# Antibody Fv design against the NCK2 SH2 domain

The target is the SH2 domain of human cytoplasmic protein NCK2: WYYGNVTRHQAECALNERGVEGDFLIRDSESSPSDFSVSLKASGKNKHFKVQLVDNVYCIGQRRFHTMDELVEHYKKAPIFTSEHGEKLYLVRALQ

The starting design is an antibody Fv: VH: QVQLVQSGAEVKKPGASVKVSCKASGYTFTDYYMEWVRQAPRQGLEWMGEILIDIDSTRLNQKFKDRVTMTRDTSTSTVYMELSSLRSEDTAVYYCARVDPKTLLQYWGQGTLVTVSS VL: DIVMTQTPLSLSVTPGQPASISCRSSQSLDKDDDNIYLYWYLHKPGQPPQLLIYELPNRASGVPDRFSGSGSGTDFTLKISRVEAEDVGVYYCMQVHNLLRTFGGGTKVEIK

All structures and binding outcomes here are computed, and none has been measured. Numbering is sequential along each chain and follows no antibody scheme. Binder residues are marked VH or VL, and unmarked residues belong to the target.

The site centres on the strand from K47 to K50 and the stretch from C59 to R64, both rich in basic side chains. At the start, the acidic CDR-L1 loop lies along the strand, where VL D33 and VL D34 hydrogen-bond to the target backbone and VL N35 rests against F49. On the other stretch, VH L104, VH P101 and VH Y33 meet Q62, R63 and R64 respectively. Each trial modifies the best design so far, called the working design.

Trial 1. D to N at VL position 33 leaves predicted binding essentially unchanged. The aspartate, in CDR-L1, lies against F49 and K50 and hydrogen-bonds to the K50 backbone. Asparagine keeps only the packing against K50, and the salt bridge from VL D30 to K50 also goes. A negative charge at VL position 33 appears dispensable. The starting design stays.

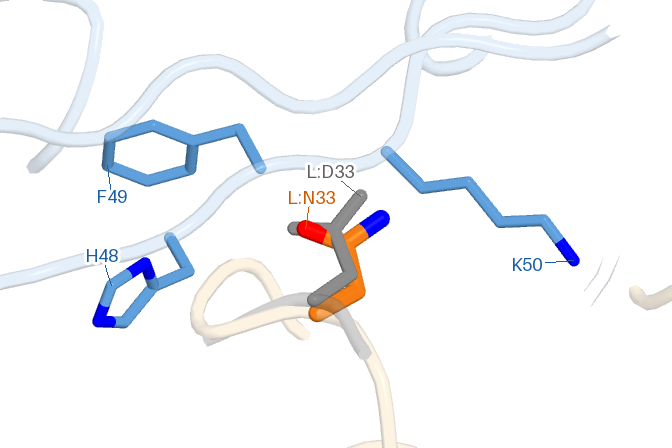
D to N at VL position 33, with the old side chain gray, the new one orange, and target residues H48, F49 and K50 blue. Only one of the repeated predictions is pictured each time, with dashes for its possible hydrogen bonds; the description keeps to bonds found in a majority of the models.

Trial 2. With D to Y at VL position 33, predicted affinity is about the same. Tyrosine gives up the hydrogen bond to the K50 backbone, but spreads over H48, F49 and K50 and hydrogen-bonds to S37. VL D30 and VL D32 lose their links to K50 and S31, so gains and losses may cancel. The tyrosine is not kept.

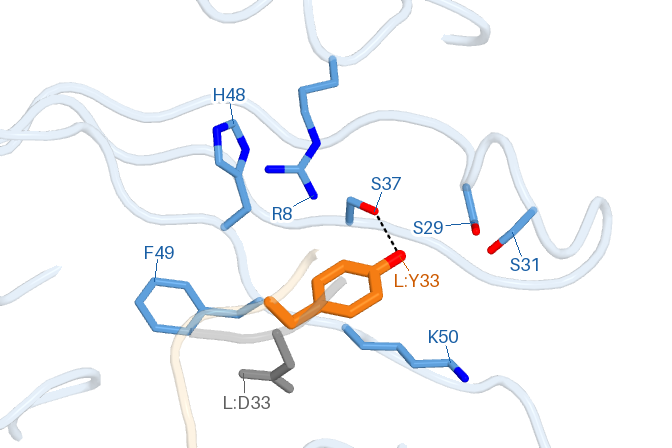
D to Y at VL position 33, with target residues including S37, H48, F49 and K50.

Trial 3. D to S at VL position 33, together with D to N at VL position 34, gives a far poorer predicted binder and is discarded. In the working design, VL D34 touches K47 and hydrogen-bonds to the H48 backbone through both main chain and side chain. The variant cannot be placed reliably on the target. The tolerance of VL position 33 points suspicion at its neighbour, but neither substitution is isolated.

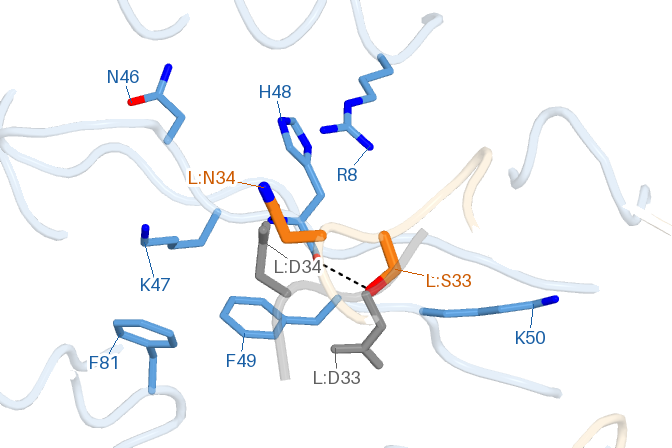
D to S at VL position 33 and D to N at VL position 34, with target residues including K47, H48, F49 and K50.

Trial 4. D to E at VL position 30 makes no appreciable difference to predicted binding. The longer acid keeps the salt bridge to K50 and also packs against that lysine. Elsewhere, VL Y39 takes over from VL R101 in hydrogen-bonding to Q62. The extra reach seems to add little, and the aspartate stays.

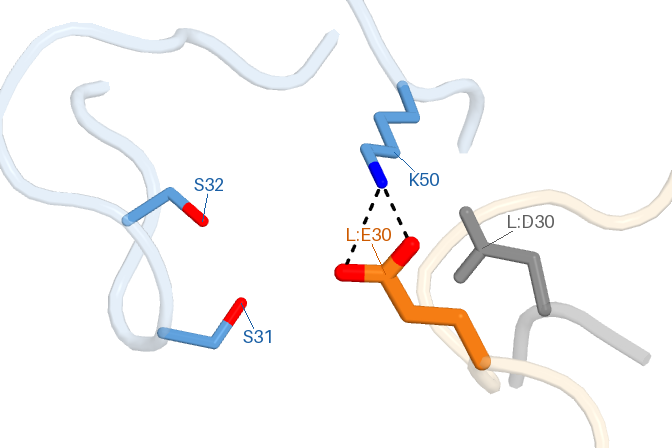
D to E at VL position 30, beside target S31, S32 and K50.

Trial 5. After D to W at VH position 54, predicted affinity is roughly level. The CDR-H2 aspartate only grazes H66, whereas the indole rests on both V57 and H66. The links from VL D30 to K50 and VL D32 to S31 disappear, which may offset the added packing. The tryptophan is not carried forward.

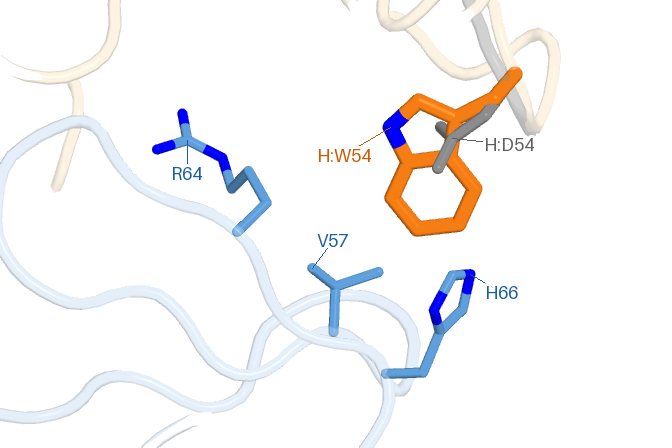
D to W at VH position 54, with target V57, R64 and H66.

Trial 6. N to D at VL position 98, paired with R to Q at VL position 101, improves predicted binding. Both lie in CDR-L3. The asparagine only skims K50 and Q52, while the aspartate forms a salt bridge to K50 as VL D30 loses its own. The arginine's hydrogen bond to Q62 goes, and the glutamine makes no lasting contact. A more negative loop may suit this basic surface, though neither substitution can be credited alone. Both enter the working design.

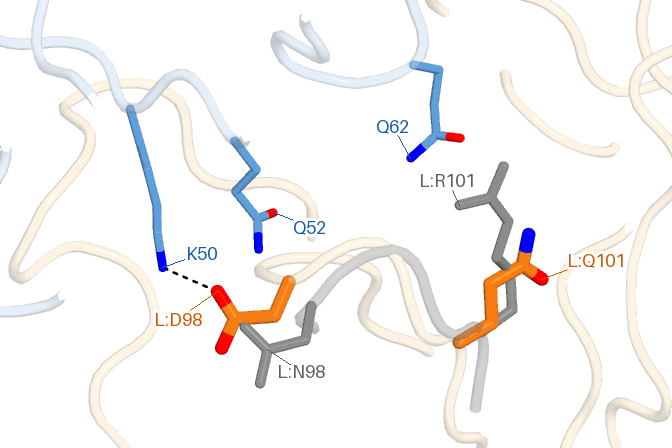
N to D at VL position 98 and R to Q at VL position 101, with target K50, Q52 and Q62.

Trial 7. Y to W at VH position 33 yields an equivalent predicted binder. Either ring at this CDR-H1 position lies against R64, as aromatic faces often do with arginine. The larger ring brings no evident benefit, even with a new backbone hydrogen bond between VH D31 and R64, so tyrosine remains.

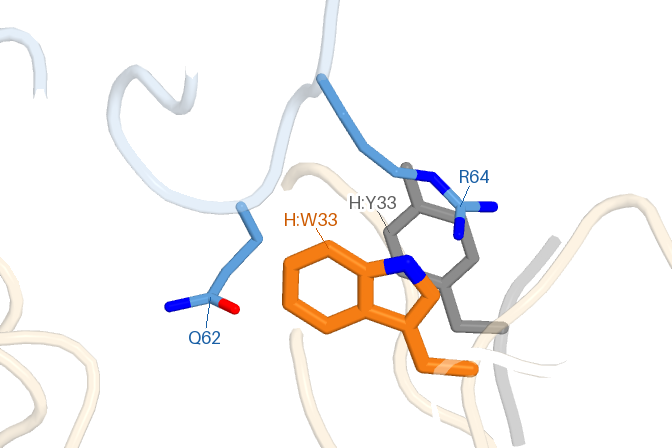
Y to W at VH position 33, next to target Q62 and R64.

Trial 8. With D to F at VL position 98, predicted binding is about unchanged. Phenylalanine loses the salt bridge to K50 and finds no stable partner. VL L99 also leaves C59, while VH Y33 gains a hydrogen bond to R64. The salt bridge therefore looks nonessential in this setting, but the working design keeps its aspartate.

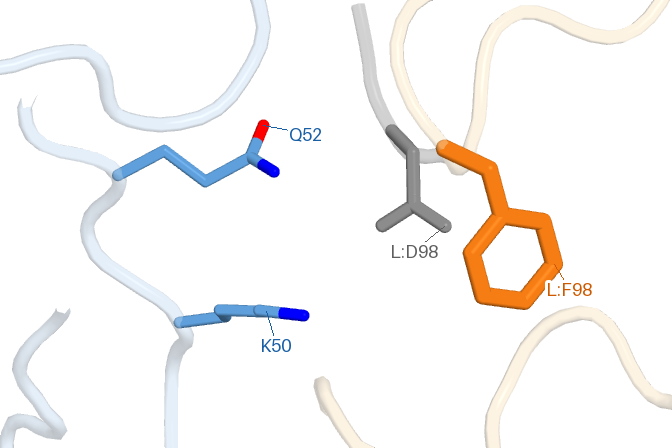
D to F at VL position 98, with target K50 and Q52.

Trial 9. Combining T to I at VH position 58 with K to P at VL position 31 lowers predicted affinity. The VH position, in CDR-H2, has no consistent target contact with either residue, and the VL position, in CDR-L1, only brushes R8 before and after. VL D30 and VL D32 gain salt bridges to K50 and R8, while CDR-L3 loses packing against Q52 and Q62. These mixed shifts do not identify the cause. The pair is dropped.

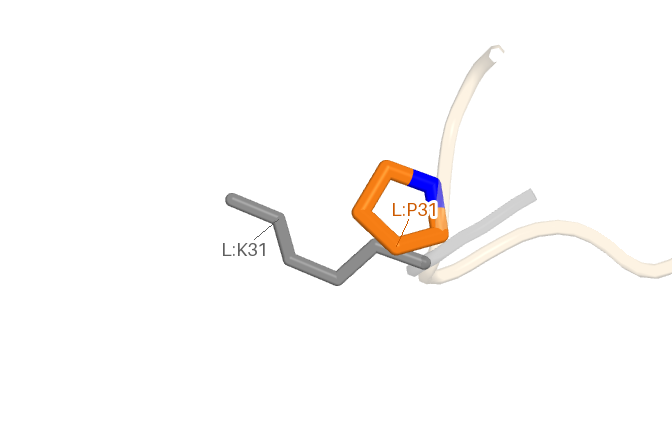
K to P at VL position 31, with no target residue near enough to draw.

Trial 10. N to G at VL position 35, with P to N at VL position 57, greatly reduces predicted binding. VL N35 normally sits against F49 and hydrogen-bonds to the I80 backbone, and VL P57, in CDR-L2, touches E84. No dependable binding arrangement emerges for the variant. Lost contacts and looser loops are both plausible causes, and either substitution could be responsible. Neither is kept.

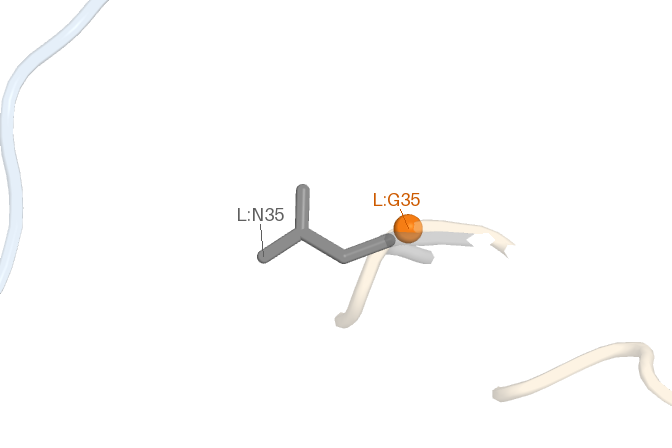
N to G at VL position 35, with the old binder laid onto the new pose and no target residue close enough to show.

Trial 11. D to W at VL position 98 leaves predicted affinity about where it is. Tryptophan exchanges the salt bridge for packing against K50 and Q52, whose side chains offer methylene surface to a ring. VL L99 shifts from Q52 to V54, and VH K102 comes near the similarly charged R63. The exchange appears even, and the working design stands.

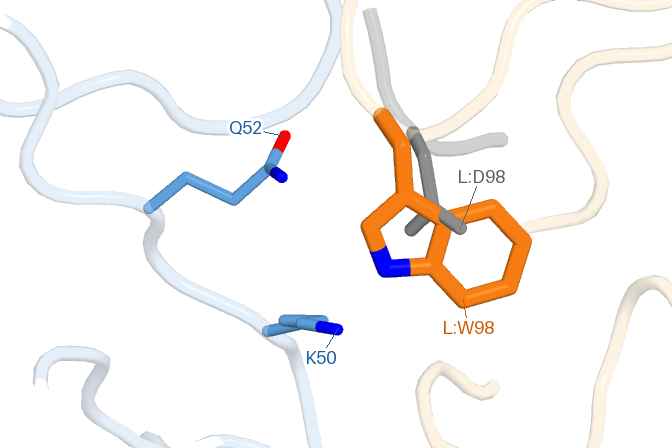
D to W at VL position 98, beside target K50 and Q52.

Trial 12. E to Q at VH position 50 makes a better predicted binder. The CDR-H2 glutamate forms a salt bridge to R64, whereas glutamine has no persistent target contact, and CDR-L3 loses some packing against Q62 and C59. The contacts do not explain the gain. One possibility is that a neutral amide costs less to remove from water than a carboxylate does. VH Q50 joins the working design.

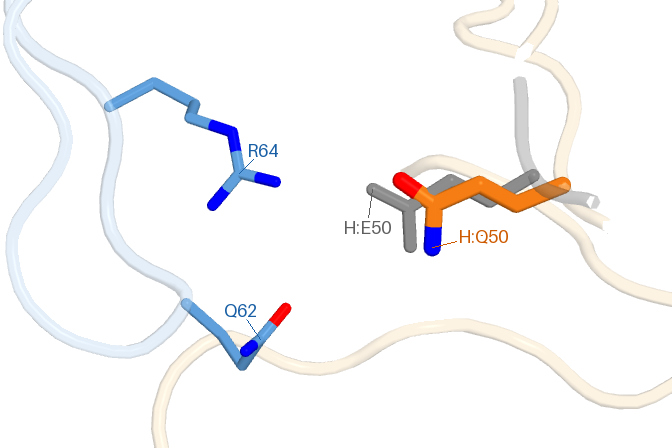
E to Q at VH position 50, with target Q62 and R64.

Trial 13. With K to P at VL position 31 alone, predicted affinity is much lower. The lysine makes only glancing contact with R8, yet the proline variant has no trustworthy placement on the target. Proline restricts the backbone and removes an amide hydrogen, so it may distort the loop that presents VL D34 and VL N35. The lysine stays.

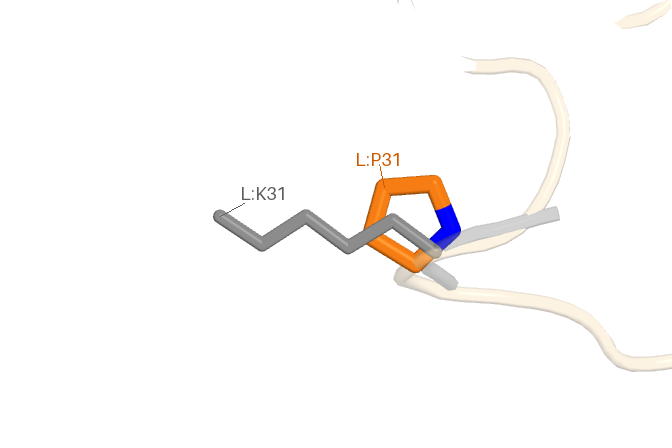
K to P at VL position 31, with no target residue within drawing distance.

Trial 14. N to I at VL position 35 reduces predicted binding and is set aside. Isoleucine still lies against F49, but its hydrocarbon side chain cannot reproduce the asparagine's hydrogen bond to the I80 backbone. Neighbouring VL D34 also loses contact with F81. This suggests that the position needs a polar group as well as packing surface.

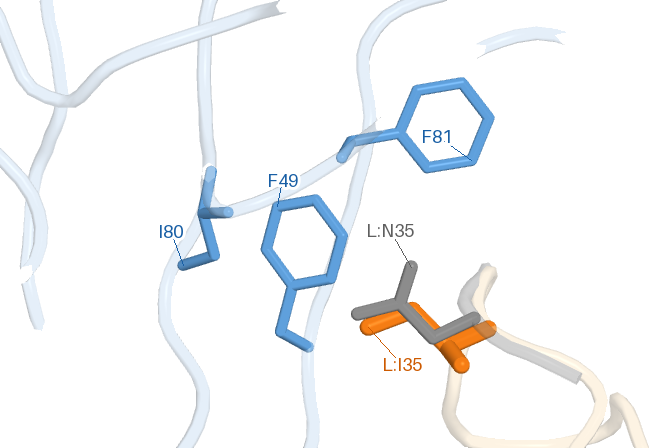
N to I at VL position 35, with target F49, I80 and F81.

Trial 15. D to H at VL position 98 gives a poorer predicted binder. In this working design, the aspartate has a salt bridge to K50 and a hydrogen bond to Q52, while histidine scarcely reaches K50. Losing the salt bridge is an incomplete explanation, since phenylalanine and tryptophan lose it without penalty. Those trials precede VH Q50, so the surroundings or the Q52 bond may matter. Aspartate is retained.

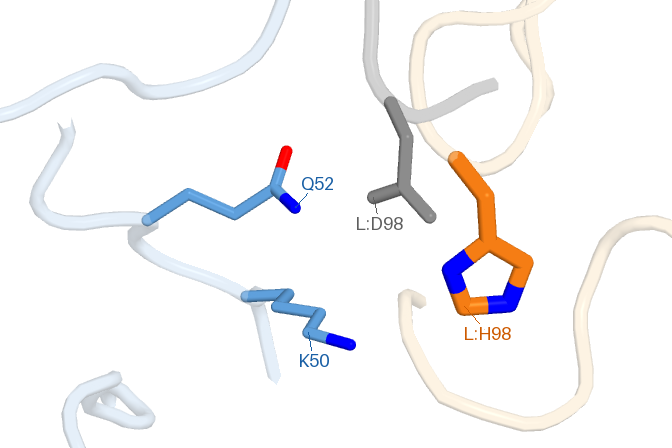
D to H at VL position 98, near target K50 and Q52.

Trial 16. T to I at VH position 58 and K to P at VL position 31, now made alongside VH Q50, sharply reduce predicted binding. The isoleucine again has no regular target partner. The proline gains a backbone hydrogen bond to R8, but VL D34 leaves F81, VL Y37 loses its bond to the G61 backbone, and VL P57 leaves E84. Proline alone causes a large drop in trial 13, making it the likely cause. Both substitutions are discarded.

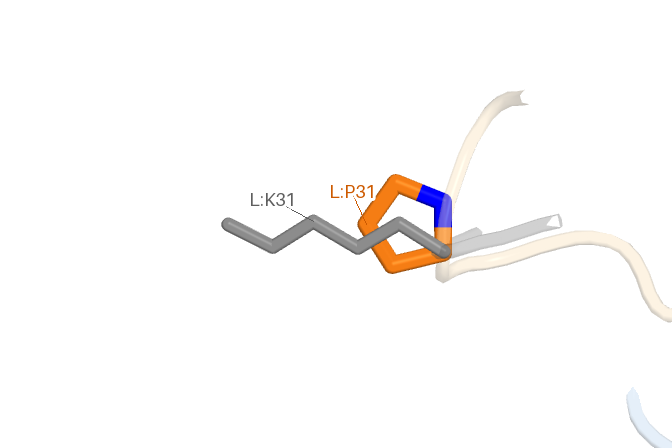
K to P at VL position 31, with no target residue close enough to appear.

Trial 17. With L to I at VH position 105, predicted affinity is much higher. Neither side chain at this CDR-H3 position holds a contact with the target, so the effect appears indirect. VH Y33 gains a hydrogen bond to the Q62 backbone, VH Q50 bonds to R64, and VH L52 settles against V57. Meanwhile, the contacts of VH P101 with R63 and VL D34 with F81 go, as does the VL Y37 hydrogen bond to G61. Branching nearer the backbone may reshape the loop and reseat VH. The isoleucine is carried forward.

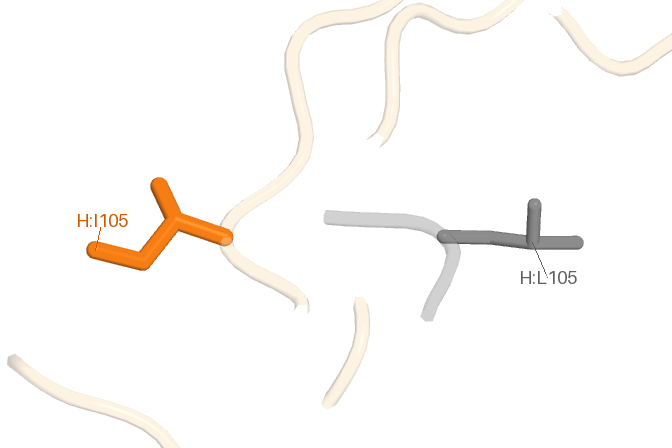
L to I at VH position 105, with the old binder laid onto the new pose and no target residue near enough to draw.

Trial 18. D to M at VL position 33 has little effect on predicted binding. Methionine rests against K50, giving up the aspartate's F49 contact and its hydrogen bond to the K50 backbone. VL D34 regains F81 and VL D32 forms a backbone hydrogen bond with R8, which may compensate. The position again looks permissive, and aspartate stays.

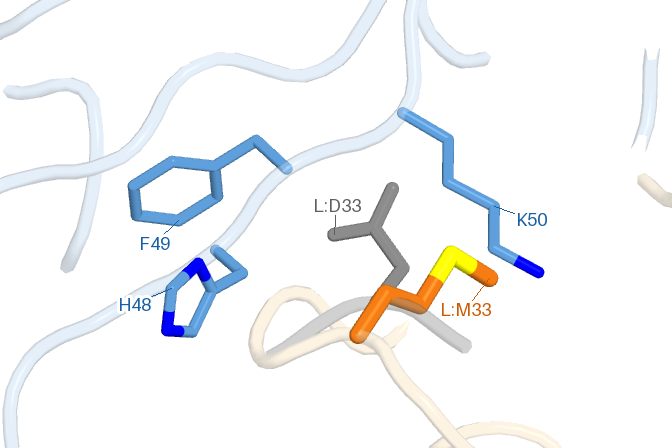
D to M at VL position 33, with target H48, F49 and K50.

Trial 19. D to N at VL position 98 and Q to R at VL position 101 restore the starting residues and leave predicted affinity about the same. Asparagine keeps the aspartate's hydrogen bond to Q52. Arginine loses the glutamine's bond to Q62 and sits near the positive R64, perhaps balanced by a new salt bridge from VL D32 to K50. The benefit seen in trial 6 thus seems to depend on the rest of the design. The reversal is not adopted.

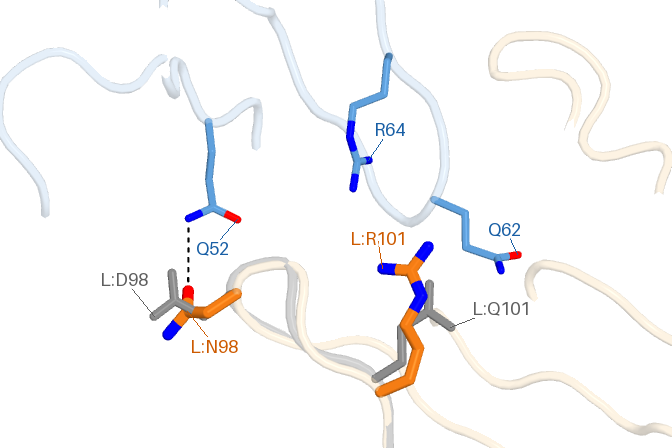
D to N at VL position 98 and Q to R at VL position 101, with target Q52, Q62 and R64.

The best design overall comes from trial 17 and is a far better predicted binder than the start, with a confidently modelled interface. It carries E to Q at VH position 50, L to I at VH position 105, N to D at VL position 98 and R to Q at VL position 101.

Its sequence is: VH: QVQLVQSGAEVKKPGASVKVSCKASGYTFTDYYMEWVRQAPRQGLEWMGQILIDIDSTRLNQKFKDRVTMTRDTSTSTVYMELSSLRSEDTAVYYCARVDPKTLIQYWGQGTLVTVSS VL: DIVMTQTPLSLSVTPGQPASISCRSSQSLDKDDDNIYLYWYLHKPGQPPQLLIYELPNRASGVPDRFSGSGSGTDFTLKISRVEAEDVGVYYCMQVHDLLQTFGGGTKVEIK

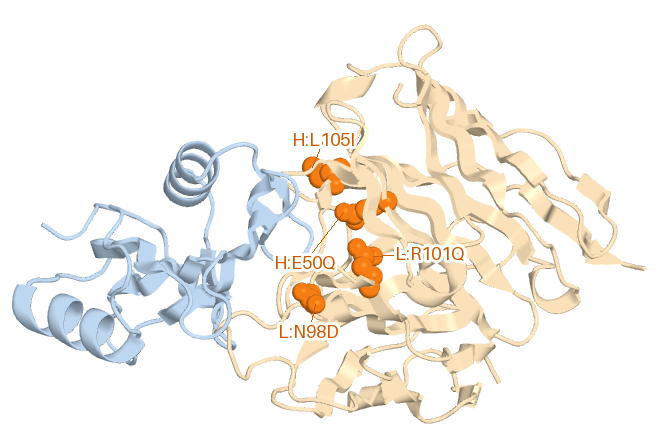
The whole final complex, with the target pale blue, the binder pale orange, and side chains that differ from the start as orange spheres.

The predictions favor a binder whose CDR-L1 follows the target's backbone. VL D34 pairs with H48, and VL N35 supplies a small amide that lies against F49 and bonds to the I80 main chain. Around G61 to R64, they favor aromatic and aliphatic packing from VH Y33, VH P101, VH L104, VL Y37, VL Y39 and VL V96, with neutral hydrogen bonding from VH Q50 and VL Q101. VH L52 and VL L99 cover the hydrophobic V54, V57 and C59. Salt bridges join VH R59 to D55, VH K102 to E70 and VL E55 to R63, although these, like much of the packing, are untested by substitution.

The clearest predicted gains come from isoleucine at VH position 105 and glutamine at VH position 50, so residues that support a loop deserve attention, and a salt bridge to this basic site is not always worth keeping. VL position 33 accepts varied side chains, while the best choice at VL position 98 appears to depend on context. Larger rings at VH positions 33 and 54 add no predicted affinity. The predictions argue against proline at VL position 31, isoleucine at VL position 35 and histidine at VL position 98. They also disfavor serine and asparagine together at VL positions 33 and 34, and glycine at VL position 35 combined with asparagine at VL position 57.